# Mutating a nanobody against an MmcQ/YjbR family protein

The target is an MmcQ/YjbR family DNA-binding protein from Microbacteriaceae. The site combines nonpolar strand residues with a helical surface bearing several charged side chains.

Target sequence: MSVDQDNDVLVTSDGLRARGRLFAFMDGNDLVVALPEARARDLIQRAVGYEFEATGHPGRAWVRIRDRQLWSELAREAHEYVGEPPVGGDS

The starting binder is a 113-residue nanobody: DVQLVESGGGLVQPGGSLRLSCAASESIFSGSLMAWYRQGPGEQRELVAVIITESLSLYADSVKGRFTISRDNAKNMVYLLMSNLRPEDTAVYYCNRLGGEPWGQGTQVTVSS

Structure prediction before any mutation:
């Protein structure tokens, strides 16, 4: 029996977590979010996001987002992505 | 600066409740993830709650189940409903956009038996 409900939605000194997994944090004045690789690549190709290396969180692409108008929706996407149980994928 | 004005703090007994309010300028509020932080005596300011969307809010583990963040977009207001307060919740509470500056003066919450 898992008691992970308290770990699904957390705020810590180093960022925002879902199910114990960091999905968003601040680096300077920018939001960094964990997104599926294809989504991250699309944002980078459109020059909406910038590549970010987060060595402590394997299996996800991290994207730096400078436009605050995008933060709410992208943070929600990241929360859904890392908060979902694994579906045949890496973590 | 008058860009962020926190209010609603005070002295309360353990187990009590308080509702904090934050009036934010349009420039801070619009397009931002609004959050509450707190800073206890001799401590660094820590993130306590963030409202990501109208239906998605996150909390520090130490306050989960006791605090509720909300926002009123029509008034550029953010609230923190605090219940079942404990002495360790004693701090100056600040609102801001996530990772933002400038900071308001904050509002003191003191939980004392």
């Amino acid at each position: 029996m898992s008691v992970d409900q308290d770990n699904d939605v957390l705020v810590t000194s180093d960022g925002l977590r879902a199910r114990g997994r960091l999905f968003a944090f601040m680096d300077g004045n920018d939001l960094v979010v964990a997104l599926p690789e294809a989504r991250a690549r699309d944002l980078i190709q459109r020059a909406v996001g910038y590549e970010f290396e987060a060595t402590g969180h394997p299996g996800r692409a991290w994207v730096r987002i400078r436009d605050r108008q995008l933060w709410s929706e992208l943070a929600r996407e990241a929360h859904e992505y890392v908060g979902e149980p694994p579906v045949g994928g890496d973590s | 600066d008058v860009q962020l004005v926190e209010s609603g703090g005070g002295l309360v007994q353990p187990g009590g409740s308080l509702r904090l309010s934050c009036a934010a300028s349009e420039s801070i509020f619009s397009g931002s993830l609004m959050a509450w932080y707190r800073q206890g005596p001799g401590e660094q300011r820590e993130l306590v709650a963030v409202i990501i969307t109208e239906s998605l809010s996150l909390y520090a583990d130490s306050v989960k189940g006791r605090f509720t963040i909300s926002r009123d977009n029509a008034k550029n207001m953010v609230y923190l409903l605090m219940s079942n307060l404990r002495p360790e919740d004693t701090a100056v509470y600040y609102c801001n956009r996530l990772g933002g500056e400038p900071w308001g003066q904050g509002t003191q919450v003191t939980v004392s038996s």

The target's strands contribute Leu10, Val11, Leu16, Phe23, Met26 and Leu31, with Val9 in an adjoining loop. Its helical surface includes Arg68, Gln69, Trp71, Ser72, Ala75, Arg76 and His79. Numbering is sequential along each chain, not an antibody scheme.

Every structure and binding effect here is computed rather than measured. Each mutant is made from the incumbent, the best design so far, and compared with it.

## Ser57Ala

Does the Ser57Ala mutant bind more tightly or more loosely than the starting design?

More loosely, by prediction. Neither side chain at this CDR2 position keeps hold of the target. Elsewhere, binder Leu47 and Asp61 leave target Val11 and Leu10, while binder Leu98 gains target Leu16. Any effect of removing the hydroxyl seems indirect.

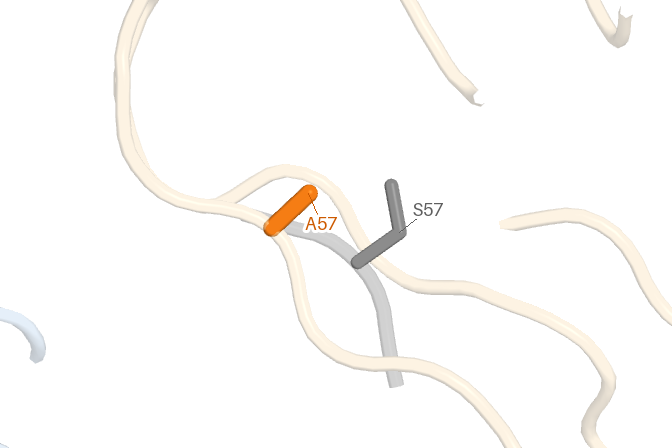
Ser57Ala, with the old side chain gray and the new orange; target residues, blue in close-ups, are too distant to appear here. In every panel, a dashed line is a polar contact in that particular model; the text counts only contacts that most of the models share.

## Gly99Met

Would Gly99Met make the binder better or worse?

Worse, in the model. Like the CDR3 glycine, methionine only grazes target Met26. Binder Ser32 loses its hydrogen bond to target Arg68, and packing on target Leu10 and Leu16 is reduced, despite a gain at Ala75. The loop may need glycine's flexibility.

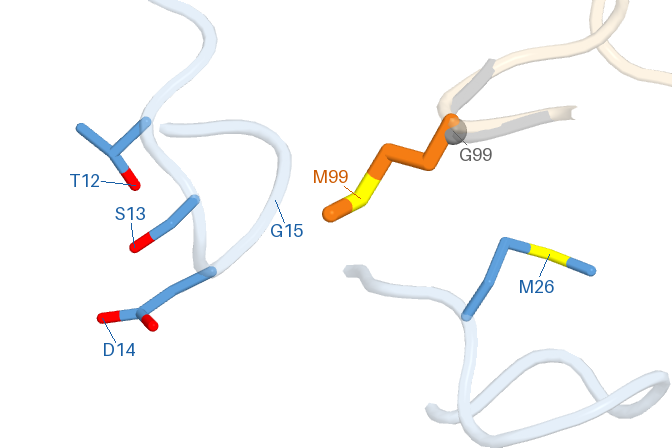
Gly99Met near target Asp14 and Met26, with the old binder laid onto the new pose.

## Leu98Ser

Following Leu98Ser, how does the binder compare with the incumbent?

Its predicted binding is far worse. This CDR3 leucine rests against target Met26, and the mutant has no reliably modelled placement. Small, polar serine probably cannot replace that hydrophobic contact.

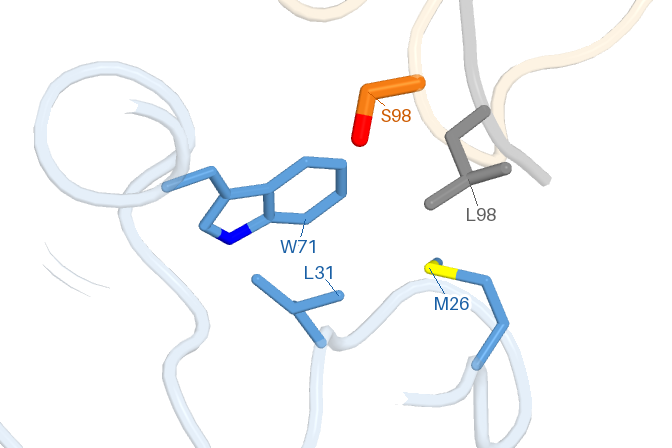
Leu98Ser laid onto the earlier pose, beside target Met26, Leu31 and Trp71.

## Leu58Asp

Does Leu58Asp tighten or loosen binding?

It loosens predicted binding. The CDR2 leucine lies against target Val9, Leu16 and Phe23. Aspartate keeps Val9 and hydrogen-bonds to the target's Leu10 backbone, but gives up Leu16 and Phe23. Placing a charge beside this nonpolar patch may cost more than the bond repays.

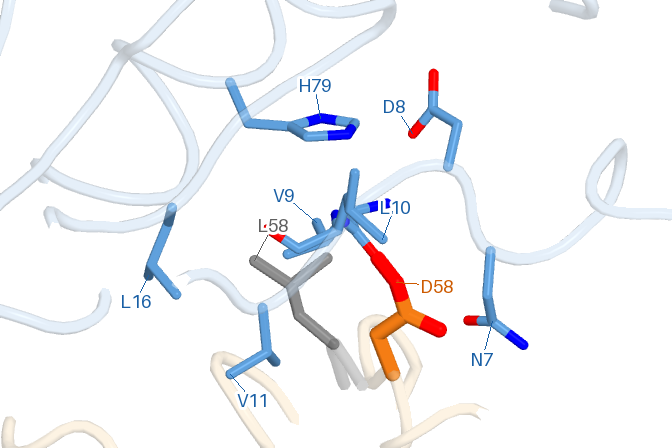
Leu58Asp with target residues including Val9, Leu10 and Leu16.

## Leu33Lys and Leu56Arg

Would Leu33Lys together with Leu56Arg help or hurt?

The pair hurts predicted binding badly. In the incumbent, CDR1 Leu33 meets target Trp71 and Ser72, and CDR2 Leu56 meets target Arg76 and His79. The mutant yields no dependable complex. Positive charges plausibly suit this arginine-bearing surface poorly, but neither mutation can be blamed individually.

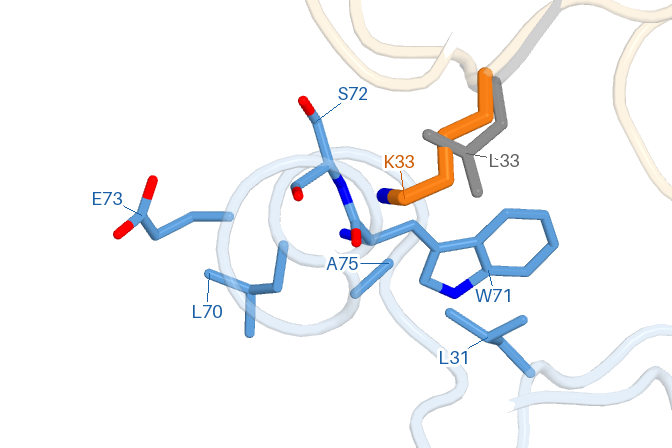
Leu33Lys laid onto the earlier pose, near target Leu31, Trp71, Ser72 and Ala75.

## Ser30Arg and Ser57Ala

With both Ser30Arg and Ser57Ala, how does the binder fare?

It is predicted to bind better, and replaces the starting design as incumbent. In CDR1, Ser30 skims target Arg68, whereas Arg30 skims both Arg68 and Gln69. Binder Ala57 now brushes target Val9. Binder Gly31 gains a backbone hydrogen bond with target Ser72, and binder Leu33 and Val50 add packing on target Ala75 and Val11, respectively.

Since Ser57Ala alone fares worse, Ser30Arg appears to supply the benefit, at least alongside Ala57. Its own faint contacts do not explain why.

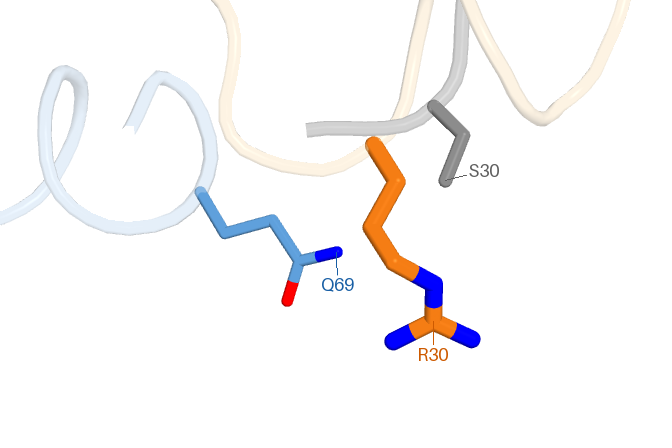
Ser30Arg beside target Gln69.

## Arg97Asn

Does the Arg97Asn mutant hold the target more tightly or more loosely?

More tightly, as computed, and it becomes the incumbent. CDR3 Arg97 presses against target Arg68, bringing like charges together. Neutral asparagine hydrogen-bonds to that arginine instead, so repulsion likely gives way to attraction. Binder Leu33 also trades target Ser72 for the more hydrophobic Leu31.

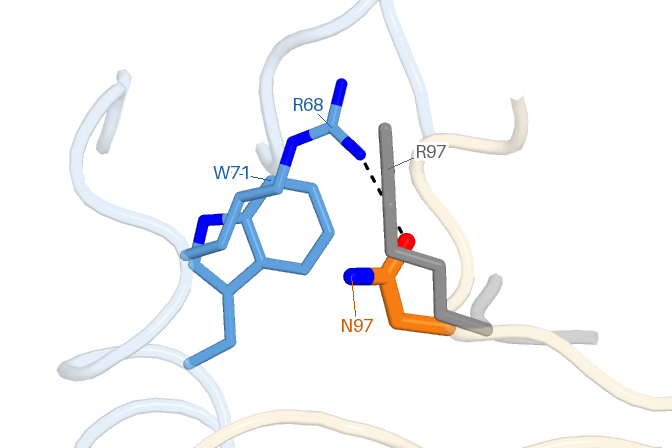
Arg97Asn with target Arg68 and Trp71.

## Ser27Thr

Would Ser27Thr strengthen or weaken the binder's hold on the target?

Neither, by prediction, so the incumbent stays. Both side chains at this CDR1 position only just reach target Gln69, leaving the added methyl little to do. Binder Lys64 loses a hydrogen bond to the target's Asn7 backbone at no evident cost.

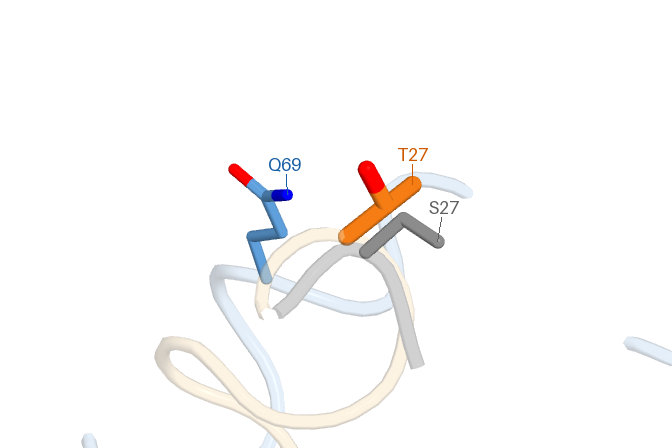
Ser27Thr beside target Gln69.

## Tyr59Arg

After Tyr59Arg, how does binding compare?

It is computed to be comparable, and tyrosine stays. This CDR2 position pairs backbone to backbone with the target, tyrosine with Val11 and arginine with Leu10, which may explain the tolerance. Binder Lys64 exchanges hydrogen bonds to target Asn7 and Val9 for contact with Asp6.

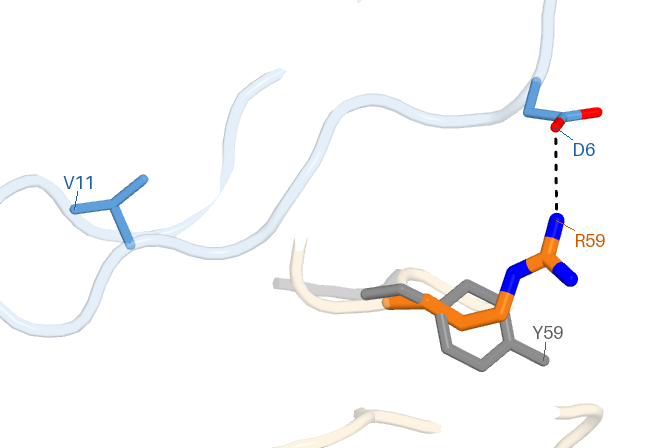
Tyr59Arg with target Asp6 and Val11.

## Arg30Ser and Ala57Val

Is binding tighter or looser with Arg30Ser and Ala57Val?

Looser, the model suggests. Binder position 30 loses its light touch on target Arg68, while valine at 57, like alanine, merely brushes target Val9. New contacts from binder Leu33 to target Ser72 and binder Glu101 to target Arg68 do not compensate. The result fits a useful Arg30, although the branched valine could also be responsible.

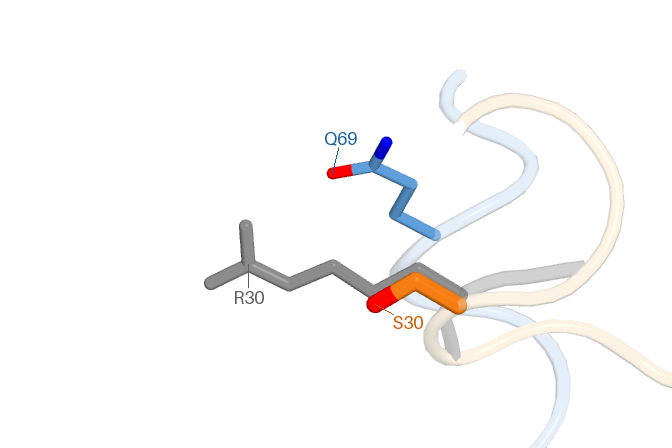
Arg30Ser beside target Gln69.

## Ser32Arg

Would Ser32Arg improve the binder or impair it?

It greatly impairs predicted binding. The CDR1 serine hydrogen-bonds to the backbone of target Arg68, and with arginine no trustworthy arrangement emerges. A long, positive side chain probably fits poorly where a short hydroxyl reaches the target's main chain.

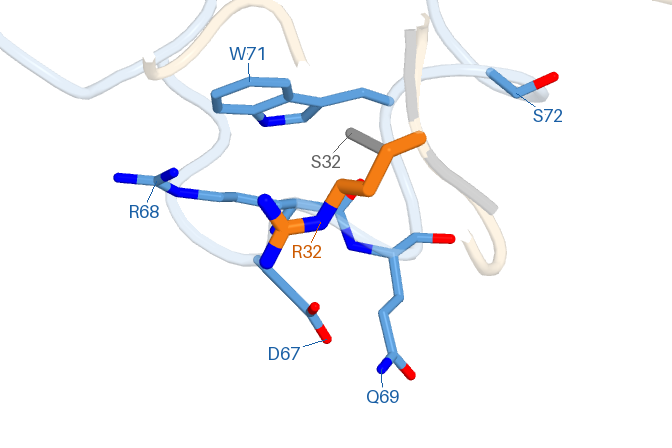
Ser32Arg laid onto the earlier pose, near target Arg68, Gln69, Trp71 and Ser72.

## Ser32Tyr

How does Ser32Tyr compare with the incumbent?

Its modelled binding is far worse. Tyrosine lies against target Arg68 and Gln69 but lacks serine's hydrogen bond. Binder Val50 also leaves target Leu16, and binder Lys64 loses its bond to target Val9. Since neutral tyrosine and charged arginine both fare so badly, size is the likely shared problem.

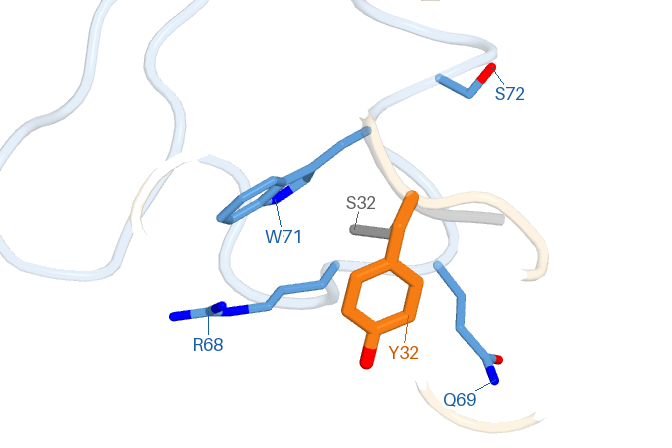
Ser32Tyr with target Arg68, Gln69, Trp71 and Ser72.

## Leu58Ala

Does Leu58Ala give tighter or looser binding?

Tighter, by prediction, and this mutant becomes the incumbent. Leucine contacts target Val9, Leu10, Leu16 and Phe23, while alanine keeps only Val9. Binder Val50, Ile52 and Lys64 shed contacts too, but binder Tyr59 gains a backbone hydrogen bond with target Val9.

A smaller side chain may let the two backbones pair more closely. Aspartate's poorer result here would then reflect its charge more than the lost packing.

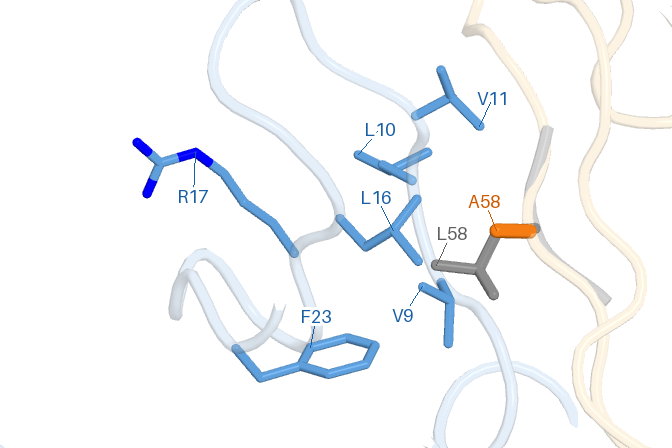
Leu58Ala with target residues including Val9, Leu10, Leu16 and Phe23.

## Gly31Thr and Leu56Gln

Would Gly31Thr plus Leu56Gln leave the binder better or worse off?

Far worse off, as computed. In the incumbent, CDR1 Gly31 forms backbone hydrogen bonds with target Trp71 and Ser72, and binder Leu56 leans on target His79. The mutant cannot be placed with confidence. Threonine may obstruct the close approach and glutamine may weaken the packing, but their effects are not separated.

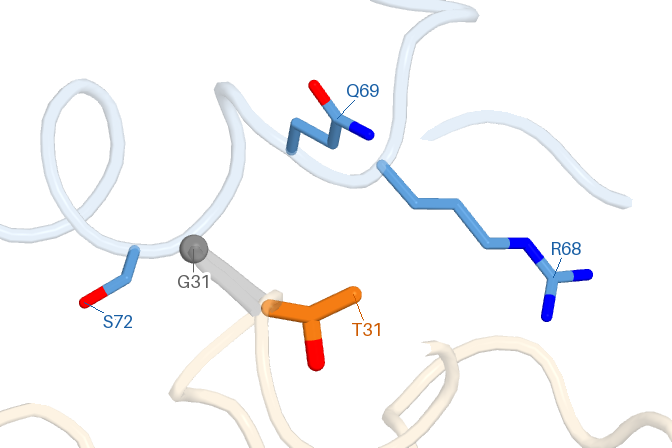
Gly31Thr with target Arg68, Gln69 and Ser72.

## Ser27His and Gly31Thr

Following Ser27His and Gly31Thr, where does the binder stand?

Far below the incumbent in predicted binding. Binder His27 loses serine's slight contact with target Gln69. Binder Thr31 only grazes target Arg68 and Ser72, without glycine's backbone bonds. Binder Ser32 and Gly100 lose their bonds to target Arg68, and binder Leu33 leaves target Ala75.

Gly31Thr is shared with the previous mutant and is the likelier cause, though it is never tested alone.

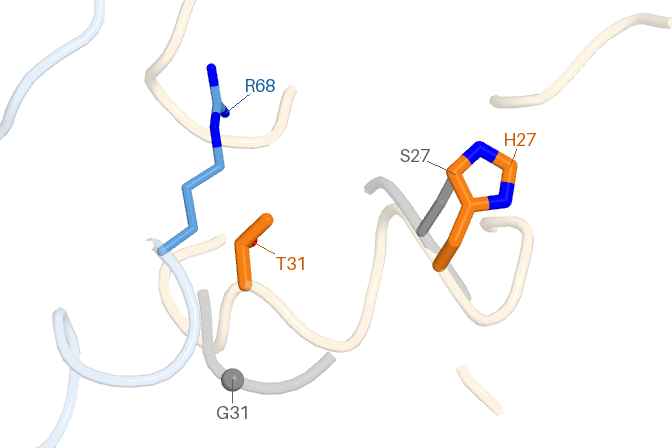
Gly31Thr and Ser27His near target Arg68, with the old binder laid onto the new pose.

## Tyr59Leu

Does the Tyr59Leu mutant bind more tightly or more loosely?

Neither; it is expected to bind about as well, and is not carried forward. Leucine preserves the backbone bonds with target Val9 and Val11, again suggesting that the main chain matters most here. Binder Val50 regains target Leu16, while binder Gly100 loses its bond to target Arg68.

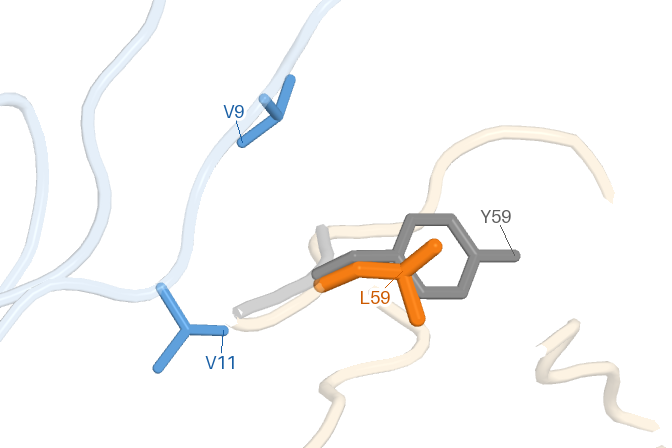
Tyr59Leu with target Val9 and Val11.

## Ser27Gly

Would Ser27Gly help or hinder the binder?

Neither, in the model, and the incumbent stands. Glycine, like serine, hardly reaches target Gln69. As with threonine, the change seems too peripheral to matter.

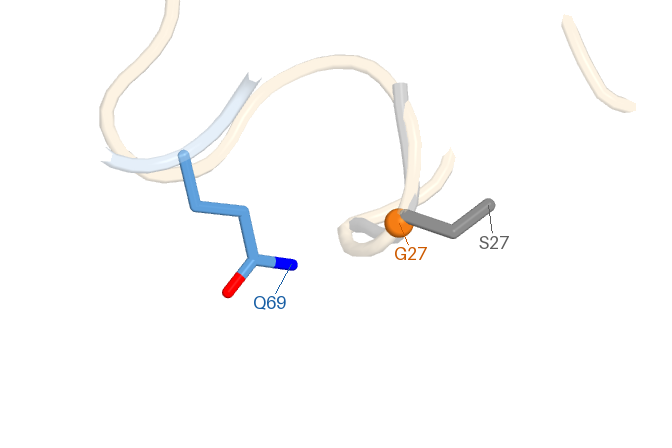
Ser27Gly beside target Gln69.

## The design with Ser30Arg, Ser57Ala, Leu58Ala and Arg97Asn

The best design overall carries these four mutations: DVQLVESGGGLVQPGGSLRLSCAASESIFRGSLMAWYRQGPGEQRELVAVIITESLAAYADSVKGRFTISRDNAKNMVYLLMSNLRPEDTAVYYCNNLGGEPWGQGTQVTVSS

It is predicted to bind far better than the starting nanobody, with a confidently modelled interface.

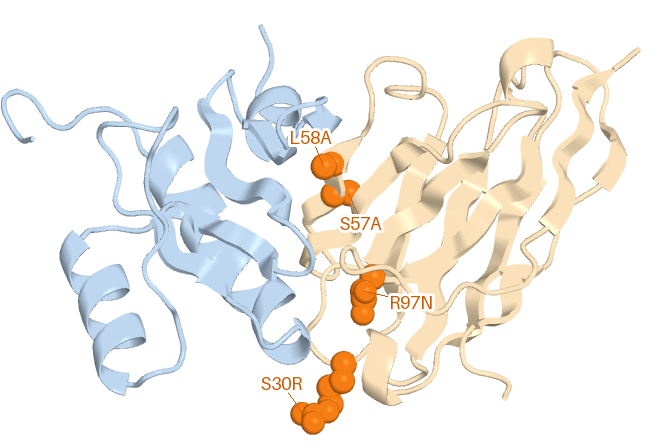
The whole final complex, with the target pale blue, the binder pale orange and side chains that differ from the start as orange spheres.

## What does this target want from a binder?

Against the target's helical surface, the predictions favor a close-fitting CDR1. Binder Gly31 bonds to the backbone of target Trp71 and Ser72, small Ser32 bonds to that of target Arg68, and hydrophobic Leu33 covers target Leu31, Trp71 and Ala75. Arginine seems preferred at binder position 30, for unclear reasons. Binder Ile52, Thr53 and Leu56 extend the interface across target Phe23, Ala75, Arg76 and His79.

Along target Val9 to Val11, they favor backbone pairing, with a small nonpolar residue at binder position 58. Position 59 tolerates tyrosine, arginine or leucine. In CDR3, they favor neutral, hydrogen-bonding Asn97 facing target Arg68, hydrophobic Leu98 against target Met26 and Trp71, and glycine at 99.

On the binder, the predictions argue against bulk at 32, negative charge at 58, positive charge at 97 and a small polar residue at 98. With less certainty about individual causes, they also disfavor threonine at 31 and paired positive charges at 33 and 56.